Minibinder design against a DUF5615 domain-containing protein from Pseudomonadota

Target: MSHRVLLDQGIPYSTARHLKDAGWDVVHTVDLEMNRATDREIIEYAKKEKRICVTLDSDFHTILAVNGMDSPSAVRIRQEGLRGADMANLLKQVWVQIESQLSAGSLITVTDEAIRIRKLPV

Starting binder: MELTVRQISPNTVHVRLEDDGKIKEEEFEVTKKEIKELLENGAEAAKKILGIDIKGNYEFEFPLQ

Structure prediction before any mutation:
């Protein structure tokens, strides 16, 4: 289920609406009353619920790598200033290119120009 | 040891191998199928296609389309 996604609190809330309109199974940490949850708590929830995490910071990648975890996949967006619709469009663009890697447990970083992939566990 | 494979054209990858502070870089001609394998099969593809046996620190980078 490569389109089961959890958006952390750094991702615009309206991104979830845009992705749901496109048929994605998306939750935002605000909807889960997890907007004050630690990154570890969010990762454990995503692992339990088999959701791919989307975040703006490197903490998810660090936690997954340091603890030798093989899931969930995490996508770090390094592009700045994206509004909710632009973020949703970027995520659609990314998912089309790496769907199988997202399903198999990967650390993904999206820059202005490139997608970087490392397979979990690291 | 850290291996970064970066697609720089439709048939070329740039390979950067960092080992103990030393960096080796090389470009390889690759087929479209081999690029797909490098994306999909990770370190096993790097071993098969590039002759580089790396464990744990393989990163593949390609242009955002």
């Amino acid at each position: 289920m490569s389109h089961r996604v959890l958006l952390d609190q750094g991702i615009p809330y309206s991104t979830a609406r845009h992705l749901k309109d496109a048929g994605w199974d998306v939750v935002h940490t605000v909807d889960l009353e997890m907007n004050r949850a630690t990154d570890r708590e969010i990762i454990e929830y995503a692992k339990k619920e088999k959701r791919i995490c989307v975040t703006l910071d490197s903490d998810f990648h660090t936690i997954l790598a340091v603890n030798g975890m093989d899931s969930p996949s995490a996508v770090r967006i390094r592009q700045e200033g994206l509004r909710g619709a632009d973020m949703a469009n970027l995520l659609k663009q990314v998912w089309v290119q790496i769907e199988s890697q997202l399903s198999a447990g990967s650390l993904i970083t999206v820059t202005d120009e490139a997608i970087r992939i490392r397979k979990l566990p690291v | 040891m850290e291996l970064t494979v970066r697609q720089i054209s439709p048939n070329t990858v740039h390979v950067r191998l960092e080992d103990d502070g030393k960096i080796k870089e090389e470009e390889f001609e690759v087929t479209k199928k081999e690029i797909k394998e490098l994306l999909e099969n990770g370190a096993e593809a790097a071993k098969k296609i590039l002759g580089i046996d790396i464990k744990g620190n393989y990163e593949f980078e390609f242009p955002l389309q």

The structures and binding effects described here are computed predictions, not measurements.

Trial 1. The edits are E61→D + Q65→N. On the binder's fourth strand, E61 rests against target A114 and forms a salt bridge with R116, while the binder's terminal Q65 hydrogen-bonds through its backbone to target Q93 and Q97. The variant is predicted to lose much of the starting design's affinity. No reliable bound arrangement emerges. Both side chains become shorter, so lost reach is a possible cause.

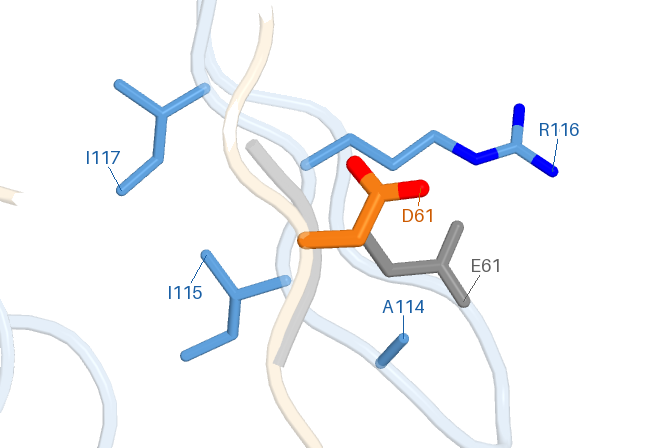
E61→D near target A114, I115, R116 and I117, with the old side chain gray, the new one orange and target residues blue. Only one of the repeated predictions is pictured each time, with dashes for its possible hydrogen bonds; the text goes by what most predictions agree on, which may be fewer bonds.

Trial 2. The edit is Y58→H, on the same strand, where the tyrosine only grazes target I117 and R118. The predicted interaction is essentially unaffected, and the starting design remains the running best. Histidine also brushes target K119. Elsewhere, binder P63 gains a backbone hydrogen bond to target Q97, binder L39 shifts its packing, and binder F62 loses contact with target I98 and packing against I115. These changes may offset one another.

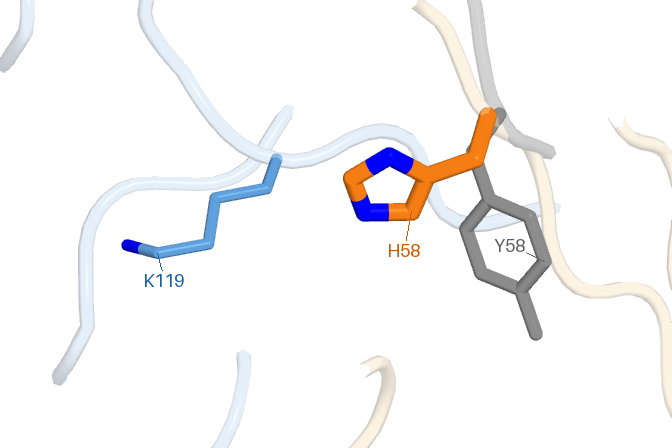
Y58→H beside target K119.

Trial 3. The edits are F60→Y + E61→N + L64→I. Binder F60 pairs its backbone with target I117, E61 bridges to target R116, and L64, in the binder's tail, lies against target Q93, A114 and I115. As a result of these edits, predicted affinity is lost. The backbone pairing survives and isoleucine keeps similar contacts, but neutral N61 cannot form the salt bridge, which may account for part of the loss.

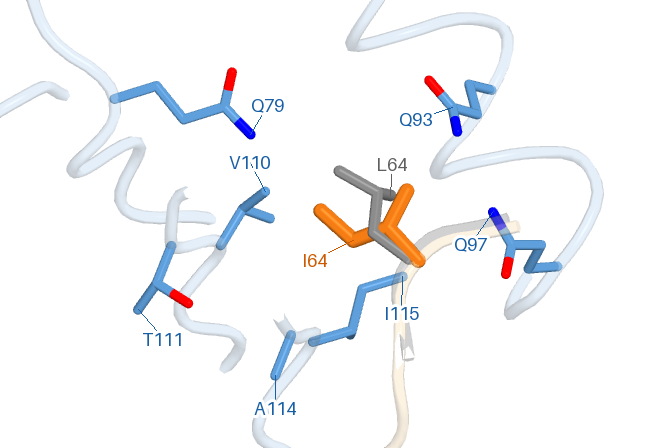
L64→I among target Q79, Q93, Q97, V110, A114 and I115.

Trial 4. The edits are F62→L + L64→E. Binder F62 sits against target I98, I115 and I117, and L64 shares I115 with it. The variant is expected to lose a great deal of affinity, and the model cannot place it on the target with confidence. A charge on this largely nonpolar surface is probably costly, although the smaller residue at 62 may contribute.

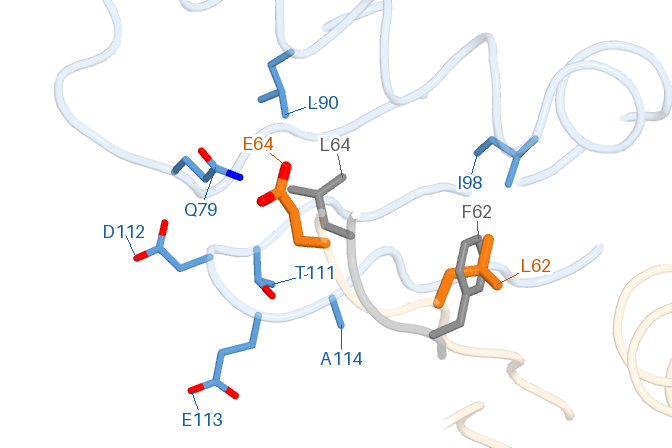
L64→E + F62→L with target Q79, L90, I98, E113 and A114.

Trial 5. The edit is Y58→F, removing the hydroxyl from a ring that lightly touches target I117 and R118. The predicted interaction benefits, and this variant becomes the running best. Phenylalanine keeps the same faint contacts, and binder P63 gains a backbone hydrogen bond to target Q97. That bond also appeared with histidine, without a net gain, so the contacts do not fully explain the result.

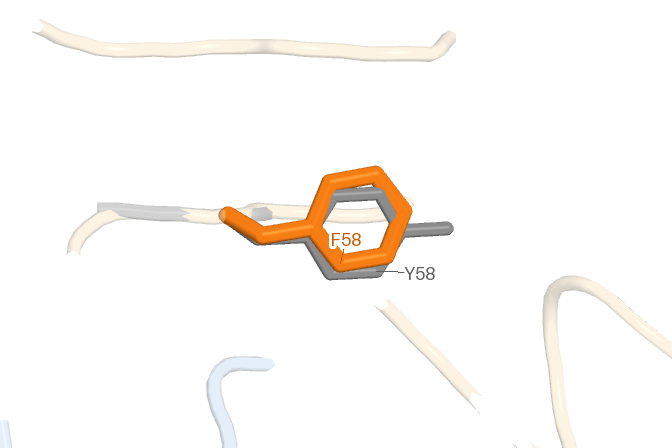
Y58→F, with no target residue close enough to be drawn.

Trial 6. The edits are F28→L + L38→F, on the binder's third strand and first helix. Neither residue has a lasting contact with the target. As a result of the pair, predicted affinity is gained, and both edits are carried forward. The new side chains also stay clear of the target. Exchanging large and small hydrophobic residues may improve the binder's internal packing, but the interface offers no explanation.

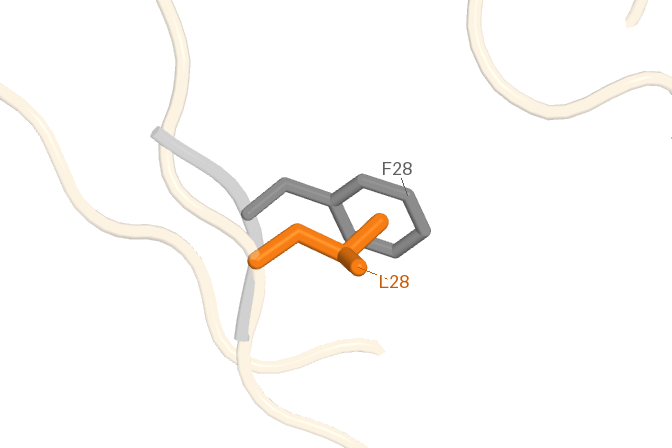
F28→L, with no target residue near enough to show.

Trial 7. The edits are F60→Y + F62→Y + L64→N. Binder F60 and F62 pair their backbones with target I117 and I115, and L64 in the running best also reaches target L90. The variant is predicted to lose affinity heavily, and no dependable complex is found. Each edit adds a polar group, which at 62 and 64 would probably be poorly satisfied against the target's hydrocarbon side chains.

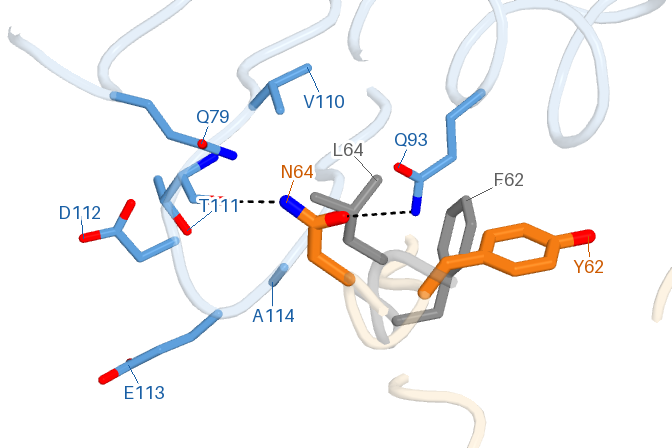
L64→N + F62→Y with target Q79, Q93, V110, E113 and A114.

Trial 8. The edits are L39→M + E40→D + F62→I. On the binder's first helix, L39 leans on target Q101 and E40 skims target Q101 and K119, while binder F62 covers target I98, I115 and I117. The modelled interaction benefits, and all three edits join the running best. M39 extends to I117, D40 hydrogen-bonds to Q101, and I62 retains only I115. Methionine may fill room vacated by the ring, though no single edit can be credited.

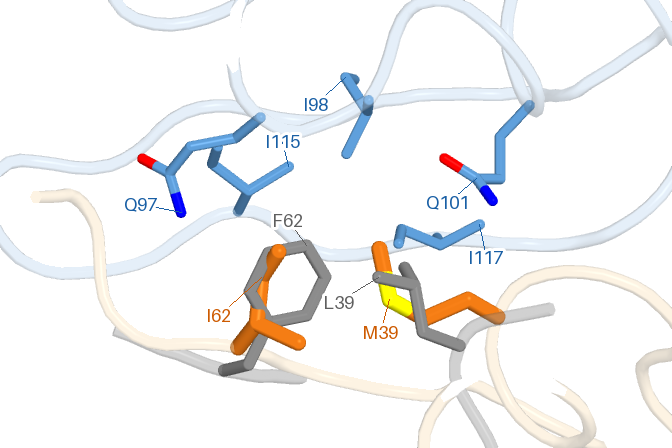
F62→I + L39→M with target Q97, I98, Q101, I115 and I117.

Trial 9. The edit is D40→L, replacing the binder side chain that hydrogen-bonds to target Q101. As a result, much of the predicted affinity is lost. Leucine merely brushes target S100, Q101 and K119. It resembles aspartate in shape but cannot accept a hydrogen bond, which suggests that this polar spot needs a polar partner.

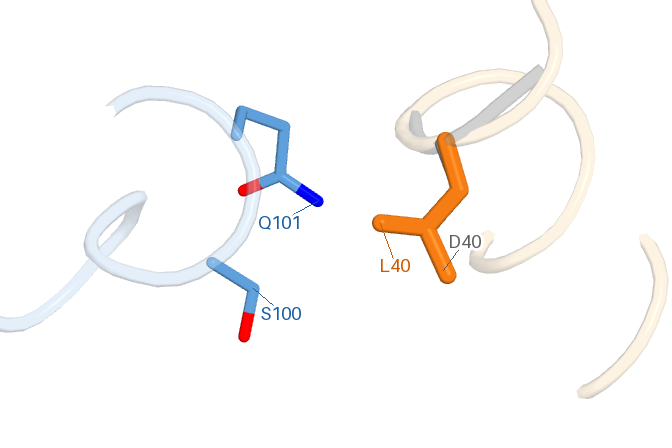
D40→L beside target S100 and Q101.

Trial 10. The edits are M39→T + I62→L. Binder M39 spans target Q101 and I117, and I62 rests on target I115. The variant is expected to lose substantial affinity. T39 no longer reaches I117, while L62 adds contacts with target Q97, I98 and I117. That broader contact evidently does not make up for the short threonine, or else leucine itself suits the strand less well than isoleucine.

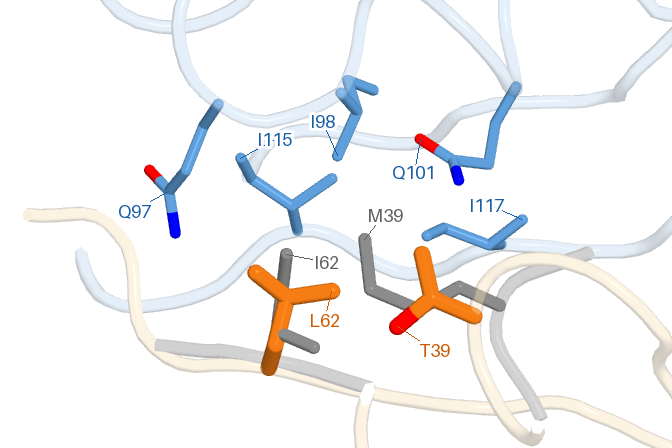
I62→L + M39→T with target Q97, I98, Q101, I115 and I117.

Trial 11. The edits are F58→W + E61→Y + L64→I. Binder F58 grazes target I117 and R118, E61 bridges to target R116, and L64 nestles against target L90, Q93 and E113 to I115. The predicted interaction suffers. W58 settles on R118, Y61 touches R116 without a salt bridge, and I64 misses L90. Binder E59 takes over the bridge but leaves R118, so this rearrangement seems an incomplete substitute.

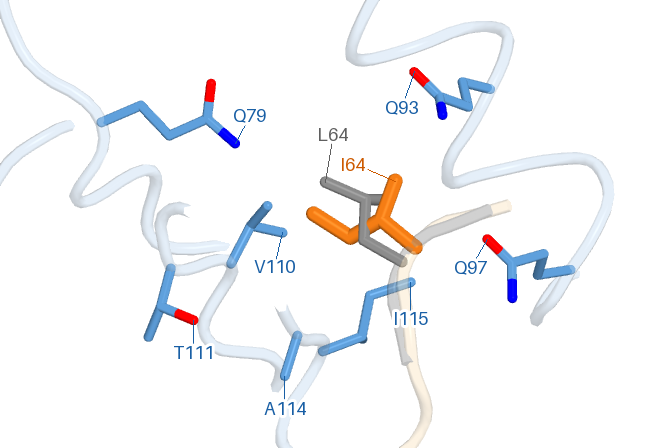
L64→I near target Q79, Q93, Q97, V110, A114 and I115.

Trial 12. The edit is L64→Q, at the binder leucine lodged among target L90, Q93, A114 and I115. As a result, predicted affinity falls sharply. Glutamine finds a hydrogen bond to target Q79 but gives up L90, Q93 and I115, and binder P63 and Q65 lose their backbone bonds to the target helix. The leucine probably anchors the whole tail, consistent with the earlier glutamate and asparagine variants.

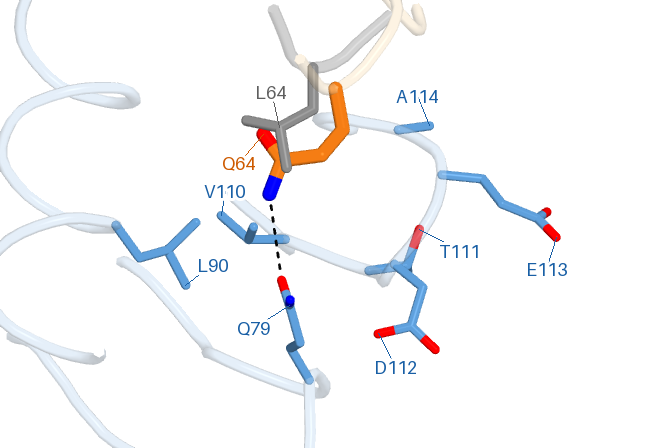
L64→Q with target Q79, L90, V110, E113 and A114.

Trial 13. The edits are E2→S + M39→F + D40→E. Binder E2 makes no persistent target contact, M39 lies on target Q101 and I117, and D40 hydrogen-bonds to Q101. The variant is predicted to lose affinity. F39 adds target I98 and a backbone bond to Q101, but E40 only skims Q101 and K119. Glutamate may be too long to reproduce aspartate's bond, although the other edits could also matter.

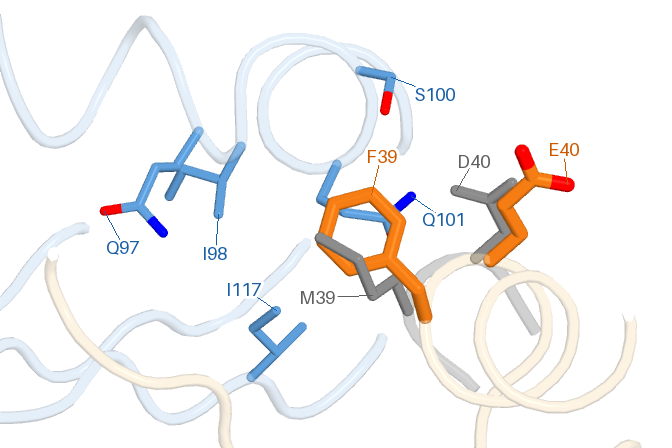
M39→F + D40→E with target Q97, I98, S100, Q101 and I117.

Trial 14. The edits are D40→E + N57→D. Binder D40 bonds to target Q101, and N57, in a binder loop, lightly touches target R118. The modelled interaction suffers. D57 forms a salt bridge with R118, while E40 again misses the Q101 bond. The new charge pair appears not to repay that loss, and its value alone is untested.

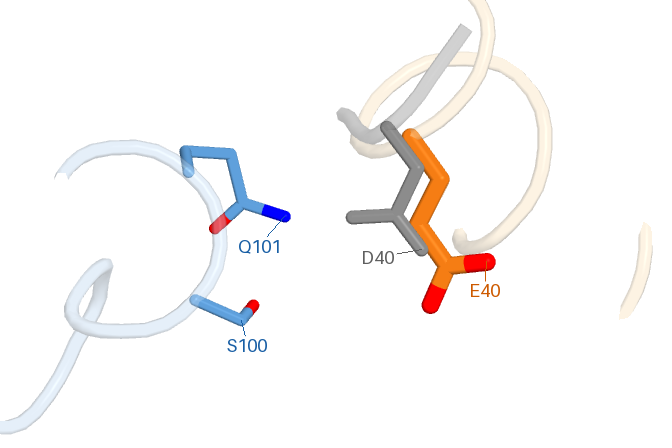
D40→E beside target S100 and Q101.

Trial 15. The edits are D40→E + I62→V, at the binder residues that bond to target Q101 and pack against target I115, respectively. As a result, predicted affinity drops steeply. E40 lacks the hydrogen bond, and V62 keeps its backbone pairing but loses side-chain packing. The drop exceeds those of the other D40→E variants, suggesting that valine is too small here.

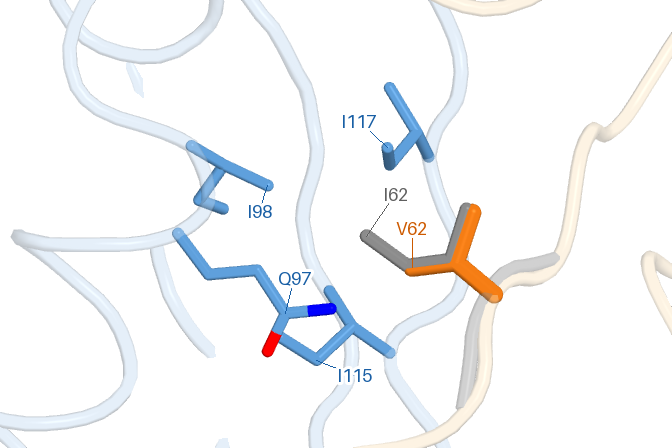
I62→V with target Q97, I98, I115 and I117.

Trial 16. The edits are K36→S + F38→L + M39→F, all in the binder's first helix. Of these residues only M39 steadily touches the target, at Q101 and I117. The variant is expected to lose much of its affinity. F39 adds target I98, so the contacts do not explain the loss. Undoing half of the pair from trial 6 may disturb the fold, or the rigid ring at 39 may fit poorly.

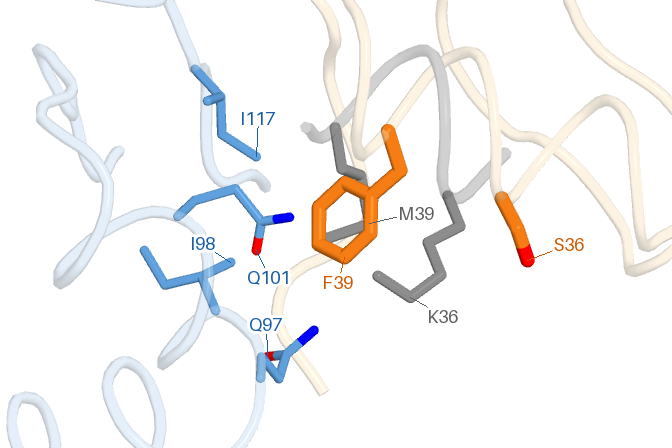
M39→F + K36→S with target Q97, I98, Q101 and I117.

The overall best is the trial 8 design, carrying F28→L + L38→F + L39→M + E40→D + Y58→F + F62→I. Its interface is modelled with confidence, and it is predicted to bind far better than the starting design.

Final binder: MELTVRQISPNTVHVRLEDDGKIKEEELEVTKKEIKEFMDNGAEAAKKILGIDIKGNFEFEIPLQ

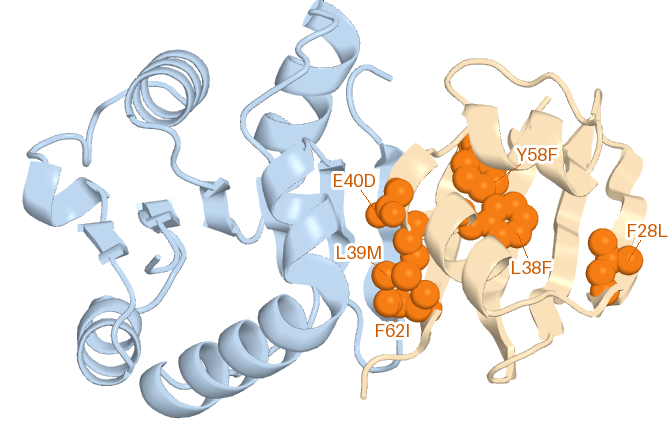
The final complex, with the target pale blue, the binder pale orange and side chains that differ from the start as orange spheres.

The predictions favor a binder that pairs the backbones of positions 60, 62 and 64 with target I117, I115 and E113, with acidic E61 facing target R116. They favor isoleucine at 62 against target I115, and leucine at 64 reaching target L90, apparently holding the tail against target Q93 and Q97. From the binder's helix, they favor flexible methionine at 39 across target Q101 and I117, and short, polar aspartate at 40 bonded to Q101. Phenylalanine at 58 and the L28 and F38 pair also help, despite little or no target contact.

The clearest things to avoid are a polar side chain at 64 and a hydrophobic one at 40. Glutamate in place of D40, valine or leucine at 62, threonine or phenylalanine at 39 and replacements of E61 also look unfavorable, though each is tested only alongside other edits. Extra contacts do not by themselves improve the prediction.